The target is a PBP superfamily domain-containing protein from Gammaproteobacteria.

Target sequence: MLAVVLWCCTVKSAAASTVVVNNSVVLDKLTSAQLRSIFTMRQIQWPDGSPIYVVVLPDDSAEHQRFSREQLRLFPYQLTNIWDRQSFSGTASRPWLAKDQAHMMELLRTTPGSIGYVEQYQADPAVKEVRIE

The starting design is a helical minibinder of 79 residues: SERERIKREIYRLMRIAAEEADELSDEELIEILEEIERLAQRLAELTVTPEESEEWIDILFAYNDVAEEIEEKIERRRQ

This is the structural model for those sequences.
Amino acid sequence: MLAVVLWCCTVKSAAASTVVVNNSVVLDKLTSAQLRSIFTMRQIQWPDGSPIYVVVLPDDSAEHQRFSREQLRLFPYQLTNIWDRQSFSGTASRPWLAKDQAHMMELLRTTPGSIGYVEQYQADPAVKEVRIE
Amino acid sequence: SERERIKREIYRLMRIAAEEADELSDEELIEILEEIERLAQRLAELTVTPEESEEWIDILFAYNDVAEEIEEKIERRRQ
């Protein structure tokens, strides 16, 4: 009985999205706080001053919901509300929308300064994985 | 102002949930979390400036941390 409960809790926290950037992005690691600042559009430039292009999957996709909850520690509706309010105030544009993971990878491959996430990362020379610490 | 009153109430409820959780039932803890969510939604409606938006986002992160701690506490109580 106790082993089953512990196993379920461990499984719940085992899966995570892979954060991926275009190869033009100079860094290869981010803290959780930095990741959150980028995806909530609080940070809109890389350290070298170049613009960040945030790419997300649809709000109702399971991949997006897991990323928002587990990596950003936000419920998806909170993240949507943040984007809506920042766009309305003119502070930042909304993230770019990829229709699925294949489209996400295509945007990341072809867009310098872009950042996104996938769950089934396959290595590609135009992109790189970012470690979240 | 209404924003300031709502912020104070959110922090008061978060403090209760974090500091007095052992004295509260699972249902009382859940009710506190639900009230914080309602207040946070109302706060969002009153958020206009970029500075207010930053403040509101920080409140959401703080609330989510408290909610996670409460969920873990409830899980432990069931063991």

The site spans helices and loops of the target, where Arg36, Arg42, Arg73 and Arg85 accompany nonpolar Leu74 and Ile82, aromatic Tyr77, and polar Gln78 and Asn81. The binder meets it with its second and third helices. All structures and binding outcomes here are computed predictions, and none has been measured in an experiment. Each step mutates the current lead, meaning the best design so far.

What happens when binder Thr47 goes to Ser and Ser53 to Thr?

Prediction: Predicted affinity is much higher, and this becomes the current lead. Loop residue Thr47 has no lasting contact, whereas Ser47 makes a backbone hydrogen bond to target Arg85. In helix 3, position 53 goes from grazing target Gln86 to grazing Arg85. Binder Phe61 also picks up target Thr40 and Arg42, and binder Asp65 pairs with target Arg36. The helix may settle more snugly, though neither mutation can be credited alone.

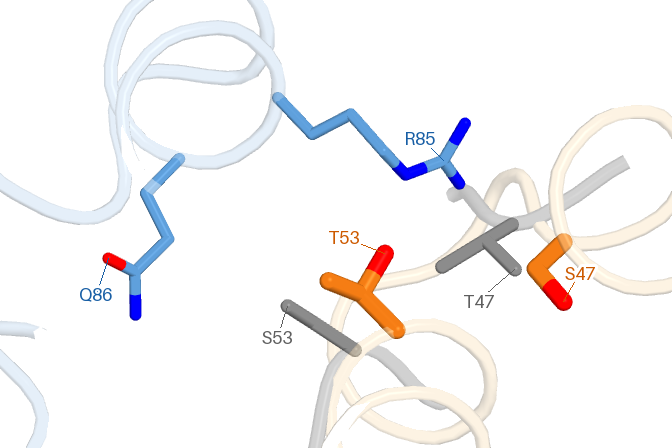
Thr47 to Ser and Ser53 to Thr near target Arg85 and Gln86, with old side chains gray, new ones orange and target residues blue. Each close-up shows one of several predicted models, with close polar atoms joined by dashes; the text goes by what most predictions agree on, which may be fewer bonds.

What about Thr53 to Glu with Asn64 to Glu, both in helix 3?

Prediction: This is a much poorer predicted binder. Asn64 hydrogen bonds to target Gln78 and the Arg73 backbone. Glu64 instead forms salt bridges with target Arg36 and Arg42 in a different binding orientation, while Glu53 makes only glancing contacts. Glutamate lacks the amide's hydrogen bond donor, which may help hold the original arrangement.

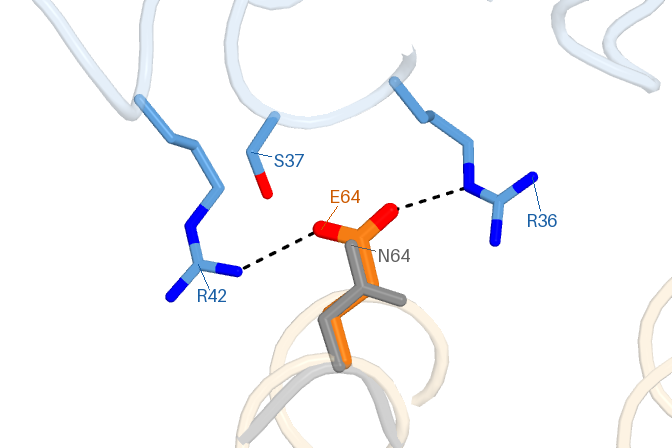
Asn64 to Glu near target Arg36, Ser37 and Arg42, with the old binder overlaid on the new pose.

How do Leu60 to Ser and Glu71 to Phe fare on the same helix?

Prediction: Predicted affinity is lower. Leu60 rests against target Ile82, but serine only skims Gln78. Phe71 lies against target Val4, Trp7 and Cys8, giving up glutamate's hydrogen bond to the Cys9 backbone. The new aromatic packing apparently cannot repay those losses.

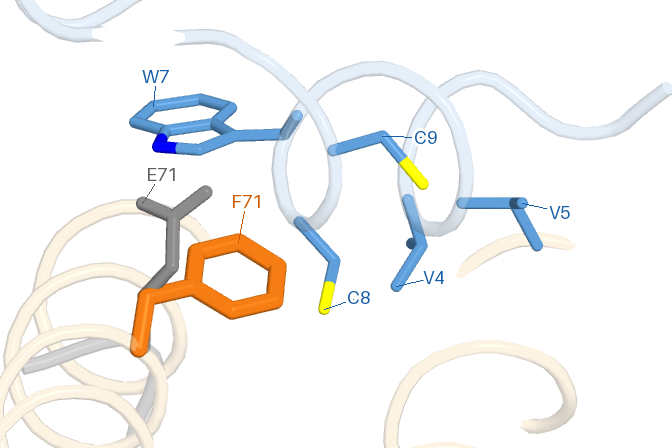
Glu71 to Phe among target Val4, Val5, Trp7, Cys8 and Cys9.

What follows from Glu54 to Pro and Phe61 to Asp?

Prediction: Predicted affinity is far lower, and the binder cannot be placed reliably. In the current lead, Glu54 pairs with target Arg42, and Phe61 nestles among target Arg36, Thr40, Arg42 and Leu74. Proline could distort helix 3, and aspartate offers little of the ring's packing surface.

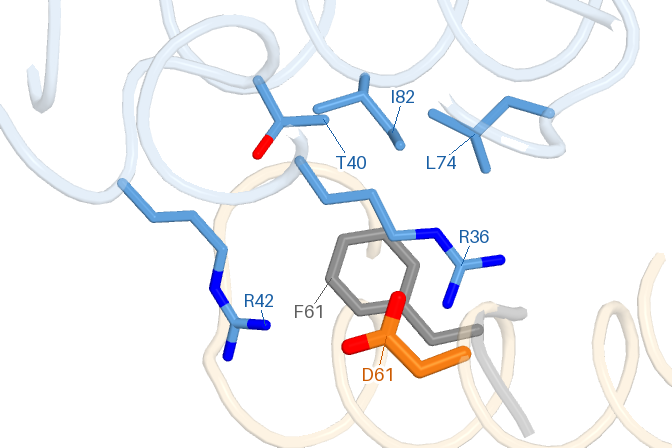
Phe61 to Asp, overlaid on the earlier pose, with target Arg36, Thr40, Arg42, Leu74 and Ile82.

And Ser47 to Leu together with Ile57 to Gly?

Prediction: The result is a much poorer predicted binder with no dependable pose. Ser47 supplies a backbone bond to target Arg85, and Ile57 fits against target Arg42 and Ile82. Glycine removes that side chain and may loosen helix 3, though leucine in the loop could also contribute.

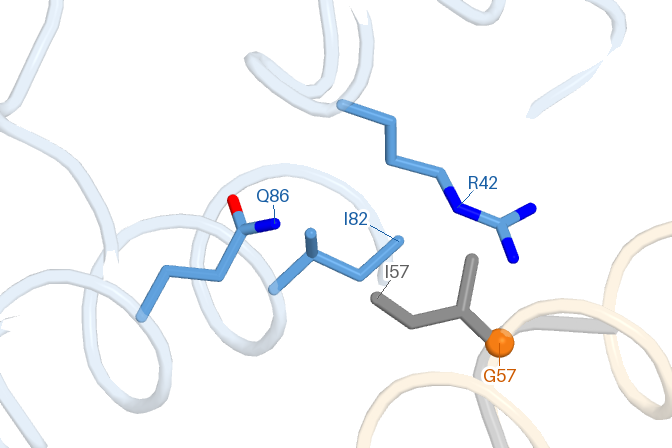
Ile57 to Gly, overlaid on the earlier pose, with target Arg42, Ile82 and Gln86.

What do Asn64 to Ile and Glu68 to Asp do?

Prediction: They leave predicted affinity much lower and the placement uncertain. Isoleucine cannot reproduce the side-chain hydrogen bonds of Asn64, and aspartate has less reach than Glu68, which leans on target Arg73. Together with the Glu64 result, this suggests that the amide matters.

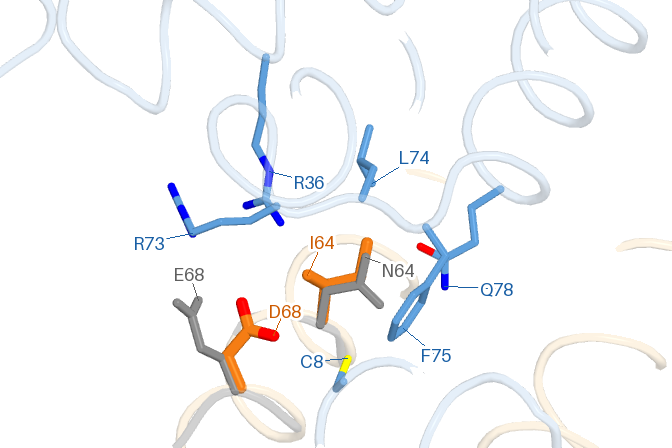
Asn64 to Ile and Glu68 to Asp on the earlier pose, with target residues including Arg73 and Gln78.

How does the design respond to Glu37 to Lys and Trp56 to Tyr?

Prediction: It becomes a far poorer predicted binder, and its pose shifts. In helix 2, Glu37 hydrogen bonds to target Tyr77, which lysine hardly reaches. In helix 3, Trp56 covers target Asn81, Ile82 and Arg85, while tyrosine just brushes Arg85. Either the smaller ring or extra positive charge near an arginine-rich site could be responsible.

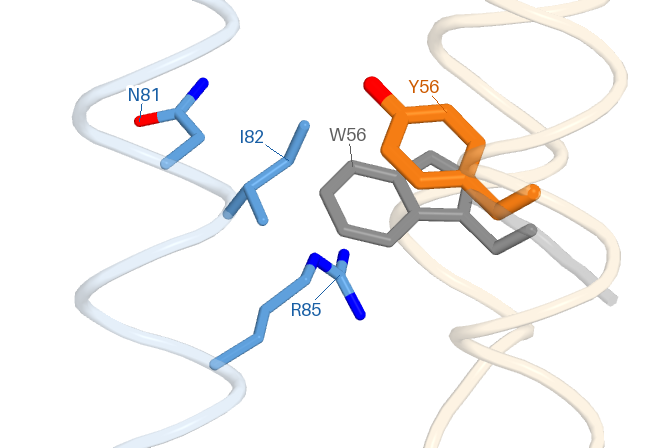
Trp56 to Tyr beside target Asn81, Ile82 and Arg85.

What if helix 2 takes Glu37 to His and Ala44 to Phe?

Prediction: This is a better predicted binder, and both mutations join the current lead. His37 keeps the hydrogen bond to target Tyr77 and also presses against it. Phe44 retains alanine's backbone bond to target Arg85 and adds packing against Asn81 and Arg85. The rings plausibly bury more surface, but their contributions cannot be separated.

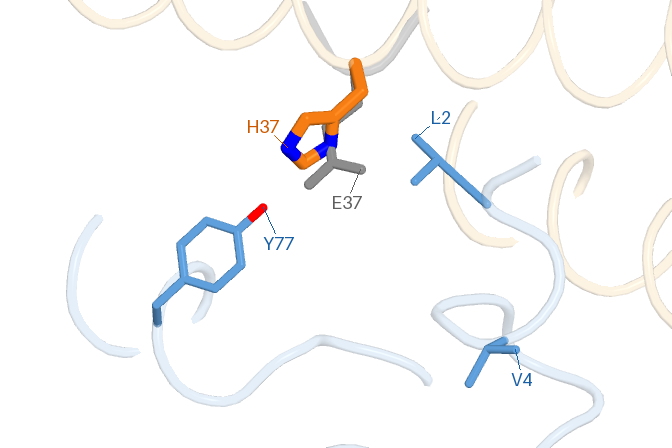
Glu37 to His beside target Leu2, Val4 and Tyr77.

Where does a step with Gln41 to Met and Phe61 to Leu land?

Prediction: Predicted affinity is lower. Position 41 in helix 2 makes little contact either way. Leu61 meets target Arg36 and Arg73 but loses the ring's contacts with Thr40 and Leu74. The binder shifts, and its Asp58 parts from target Arg42, suggesting that the ring helps position the helix.

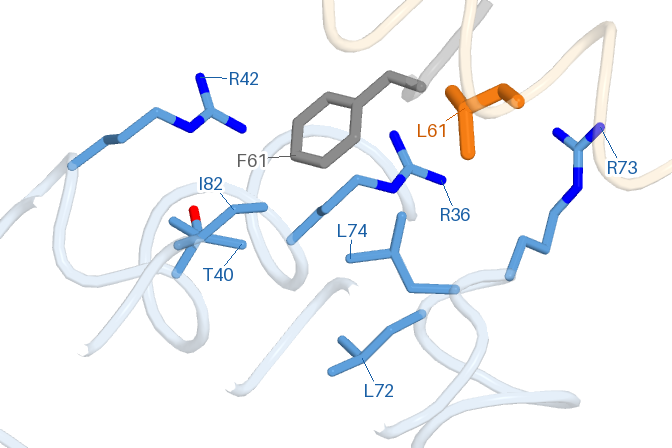
Phe61 to Leu among target residues including Arg36, Thr40, Arg73 and Leu74.

What comes of Glu54 to Gln with Ile59 to Val?

Prediction: The pair gives a much poorer predicted binder. Position 54 trades its salt bridge with target Arg42 for hydrogen bonds to Arg42 and Gln86. Position 59, also in helix 3, has no regular target partner before or after. The lost charge or a change within the binder could explain the drop.

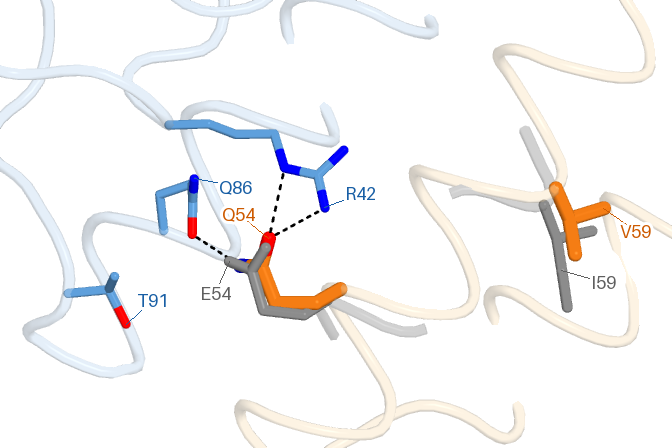
Glu54 to Gln and Ile59 to Val, with target Arg42, Gln86 and Thr91.

What if Glu54 to Gln comes with Pro50 to Leu instead?

Prediction: Predicted affinity is again far lower. Gln54 makes the same trade. Pro50 only grazes target Ser89 and Thr91, whereas leucine settles against Thr91. Proline often suits the beginning of a helix, so replacing it may cost helix 3 more than the contact returns.

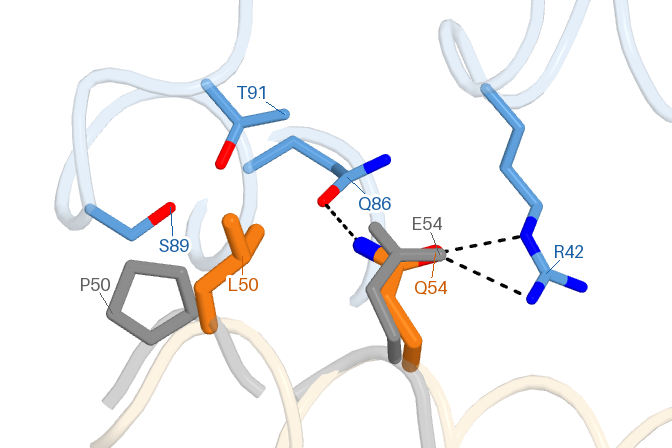
Glu54 to Gln and Pro50 to Leu near target Arg42, Gln86, Ser89 and Thr91.

How about Phe61 to Met and Glu68 to Asp?

Prediction: This step yields a much poorer predicted binder. Of the ring's target partners, Arg36, Thr40 and Leu74, methionine keeps only Arg36. Asp68 retains a salt bridge to target Arg73 and adds Arg69, but the pose moves and binder Asp58 loses target Arg42. A flexible chain may be unable to stand in for the flat ring.

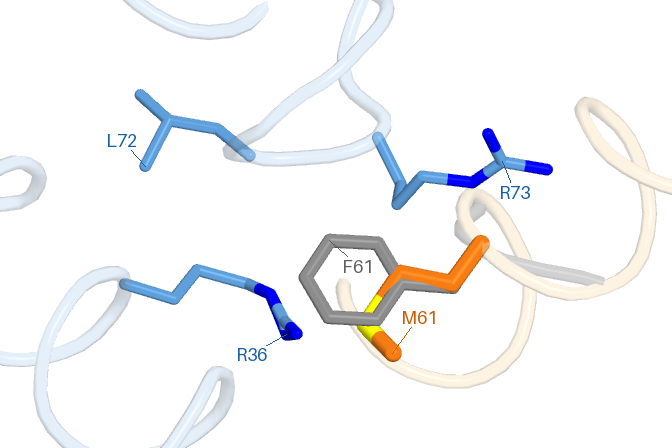
Phe61 to Met near target Arg36, Leu72 and Arg73, with the old binder overlaid on the new pose.

And Phe61 to Met alongside Phe44 to Leu?

Prediction: Predicted affinity ends up much lower. Leu44 still touches target Arg85 but loses the backbone bond and the packing against Asn81. Met61 meets target Arg36 and Arg73, leaving Thr40 and Leu74. As the binder shifts, its Leu60 also leaves target Ile82, so the rings may support contacts beyond their own.

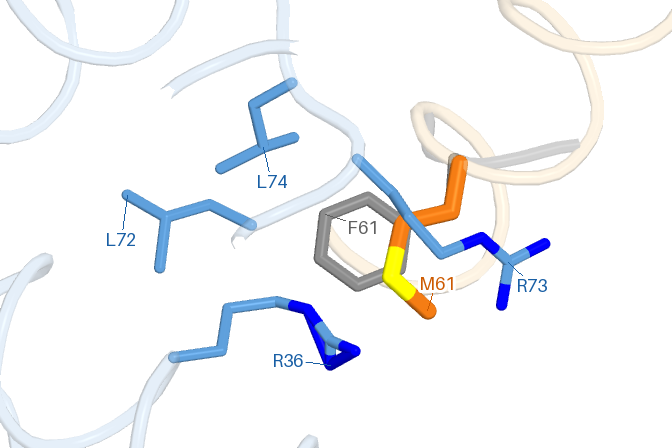
Phe61 to Met near target Arg36, Leu72, Arg73 and Leu74, with the old binder overlaid on the new pose.

What happens when Glu23 to Arg accompanies Pro50 to Leu and Glu54 to Gln?

Prediction: This is a poorer predicted binder than the current lead. Leu50 again reaches target Thr91, Gln54 swaps the salt bridge for hydrogen bonds, and binder His37 gains target Phe75. The drop is milder than without Arg23, yet this helix 1 position has no consistent target contact, so its effect is presumably indirect.

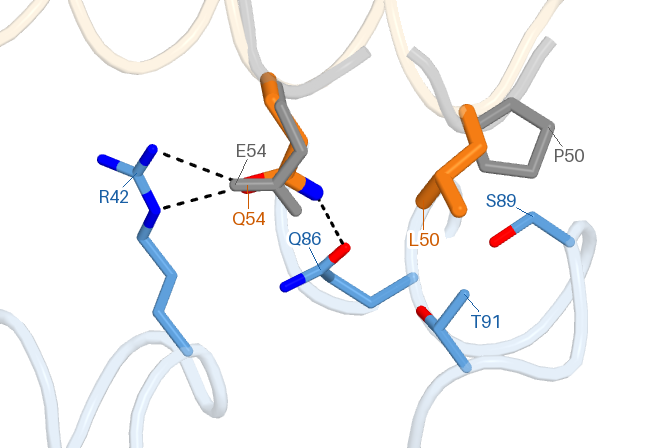
Glu54 to Gln and Pro50 to Leu, with target Arg42, Gln86, Ser89 and Thr91.

What is the effect of Leu60 to Gly and Asp65 to Glu?

Prediction: Predicted affinity is much lower, and no clear binding arrangement emerges. Leu60 sits against target Gln78 and Ile82, while Asp65 forms salt bridges with target Arg36 and Arg73. As with Ser60, lost nonpolar bulk is a likely cost, though the longer acid at 65 may add to it.

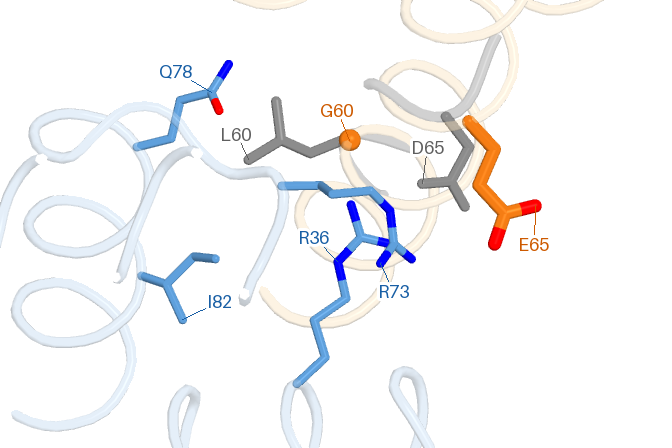
Leu60 to Gly and Asp65 to Glu on the earlier pose, with target Arg36, Arg73, Gln78 and Ile82.

How do Glu34 to Asp, His37 to Ser and Phe61 to Tyr fare together?

Prediction: They make a far poorer predicted binder whose position is unresolved. The helix 2 mutations shorten side chains that touch target Leu2 and Tyr77, respectively. Tyrosine adds a hydroxyl where Phe61 meets target Arg36, Thr40 and Leu74, possibly crowding the spot, but the cause is not isolated.

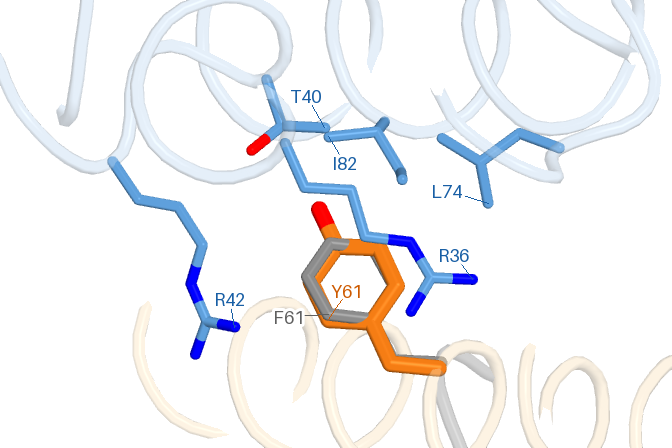
Phe61 to Tyr, overlaid on the earlier pose, with target Arg36, Thr40, Arg42, Leu74 and Ile82.

What about Ala18 to Arg, Ala40 to Val and Glu54 to Gln?

Prediction: Predicted affinity is higher, and all three enter the current lead. In place of the salt bridge, Gln54 hydrogen bonds to target Arg42 and Gln86, now with a backbone bond to Arg42 as well. Arg18 in helix 1 and Val40 in helix 2, like the alanines, make no persistent target contact. Meanwhile, binder His37 loses its hydrogen bond to target Tyr77, and binder Glu68 its salt bridge to target Arg73. Since Gln54 also appears in poorer designs, its companions may help indirectly, but the contacts do not settle why.

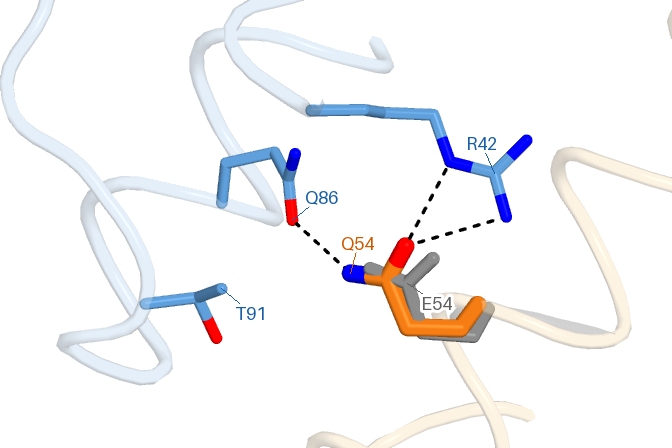
Glu54 to Gln beside target Arg42, Gln86 and Thr91.

What do Leu33 to Ala and Phe44 to Met do in helix 2?

Prediction: The design is a poorer predicted binder. Met44 keeps the ring's contacts with target Asn81 and Arg85, backbone bond included, and position 33 stays out of regular contact. The contacts do not explain the decline, which might reflect looser packing within the binder.

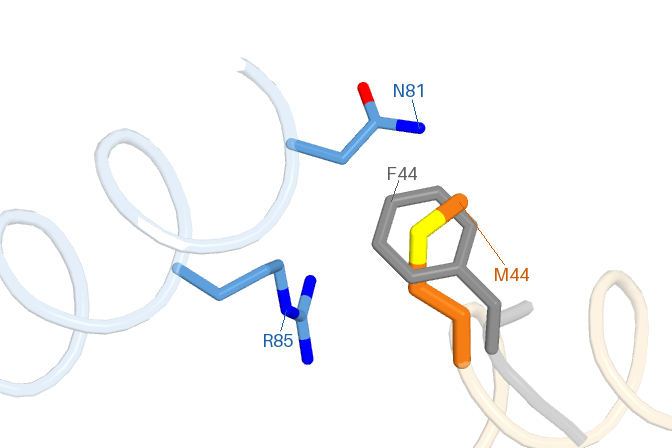
Phe44 to Met beside target Asn81 and Arg85.

What results from Glu31 to Arg, Pro50 to Leu and Lys73 to Leu?

Prediction: Predicted affinity is lower. Binder positions 31 and 73, in helices 2 and 3, have no stable target partners in either form. Leu50 firms up proline's light touch on target Thr91, while binder Glu71 loses its packing against target Trp7. Every design with Leu50 trails its lead, although that mutation is never tested alone.

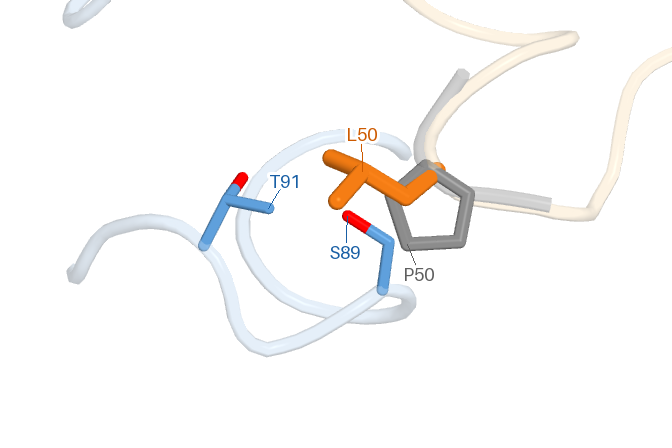
Pro50 to Leu beside target Ser89 and Thr91.

The best design overall carries Ala18 to Arg, Glu37 to His, Ala40 to Val, Ala44 to Phe, Thr47 to Ser, Ser53 to Thr and Glu54 to Gln. It is a much better predicted binder than the start, with a confidently modelled interface.

Final sequence: SERERIKREIYRLMRIAREEADELSDEELIEILEEIHRLVQRLFELSVTPEETQEWIDILFAYNDVAEEIEEKIERRRQ

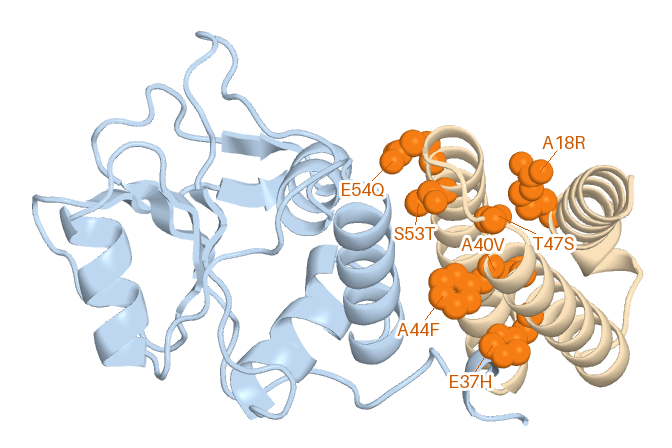
The final complex, with the target pale blue, the binder pale orange and side chains that differ from the start as orange spheres.

For this target, the predictions favor a large nonpolar face on binder helix 3. Trp56, Ile57 and Leu60 gather around target Ile82, and Phe61 sets its ring against target Arg36, Thr40 and Leu74. Polar side chains complete that face: the acid Asp58 for target Arg42, the acid Asp65 for target Arg36 and Arg73, and the amide Asn64 for target Gln78 and the Arg73 backbone. Binder Gln54 links target Arg42 and Gln86, but is favored only in the design that also has Arg18 and Val40.

Around target Arg85, the favored binder combination is aromatic Phe44, small Ser47 and Thr53, which together offer packing and backbone hydrogen bonds. At the edges, binder His37 rests on target Val4, and binder Ala67 and Glu71 meet target Trp7.

Because the mutations come in groups, rules for single positions remain inferences. Still, the predictions argue against replacing binder Phe61, Asn64 or Pro50, shrinking positions 44, 56, 57 or 60, and accepting new salt bridges that come with a displaced nonpolar face.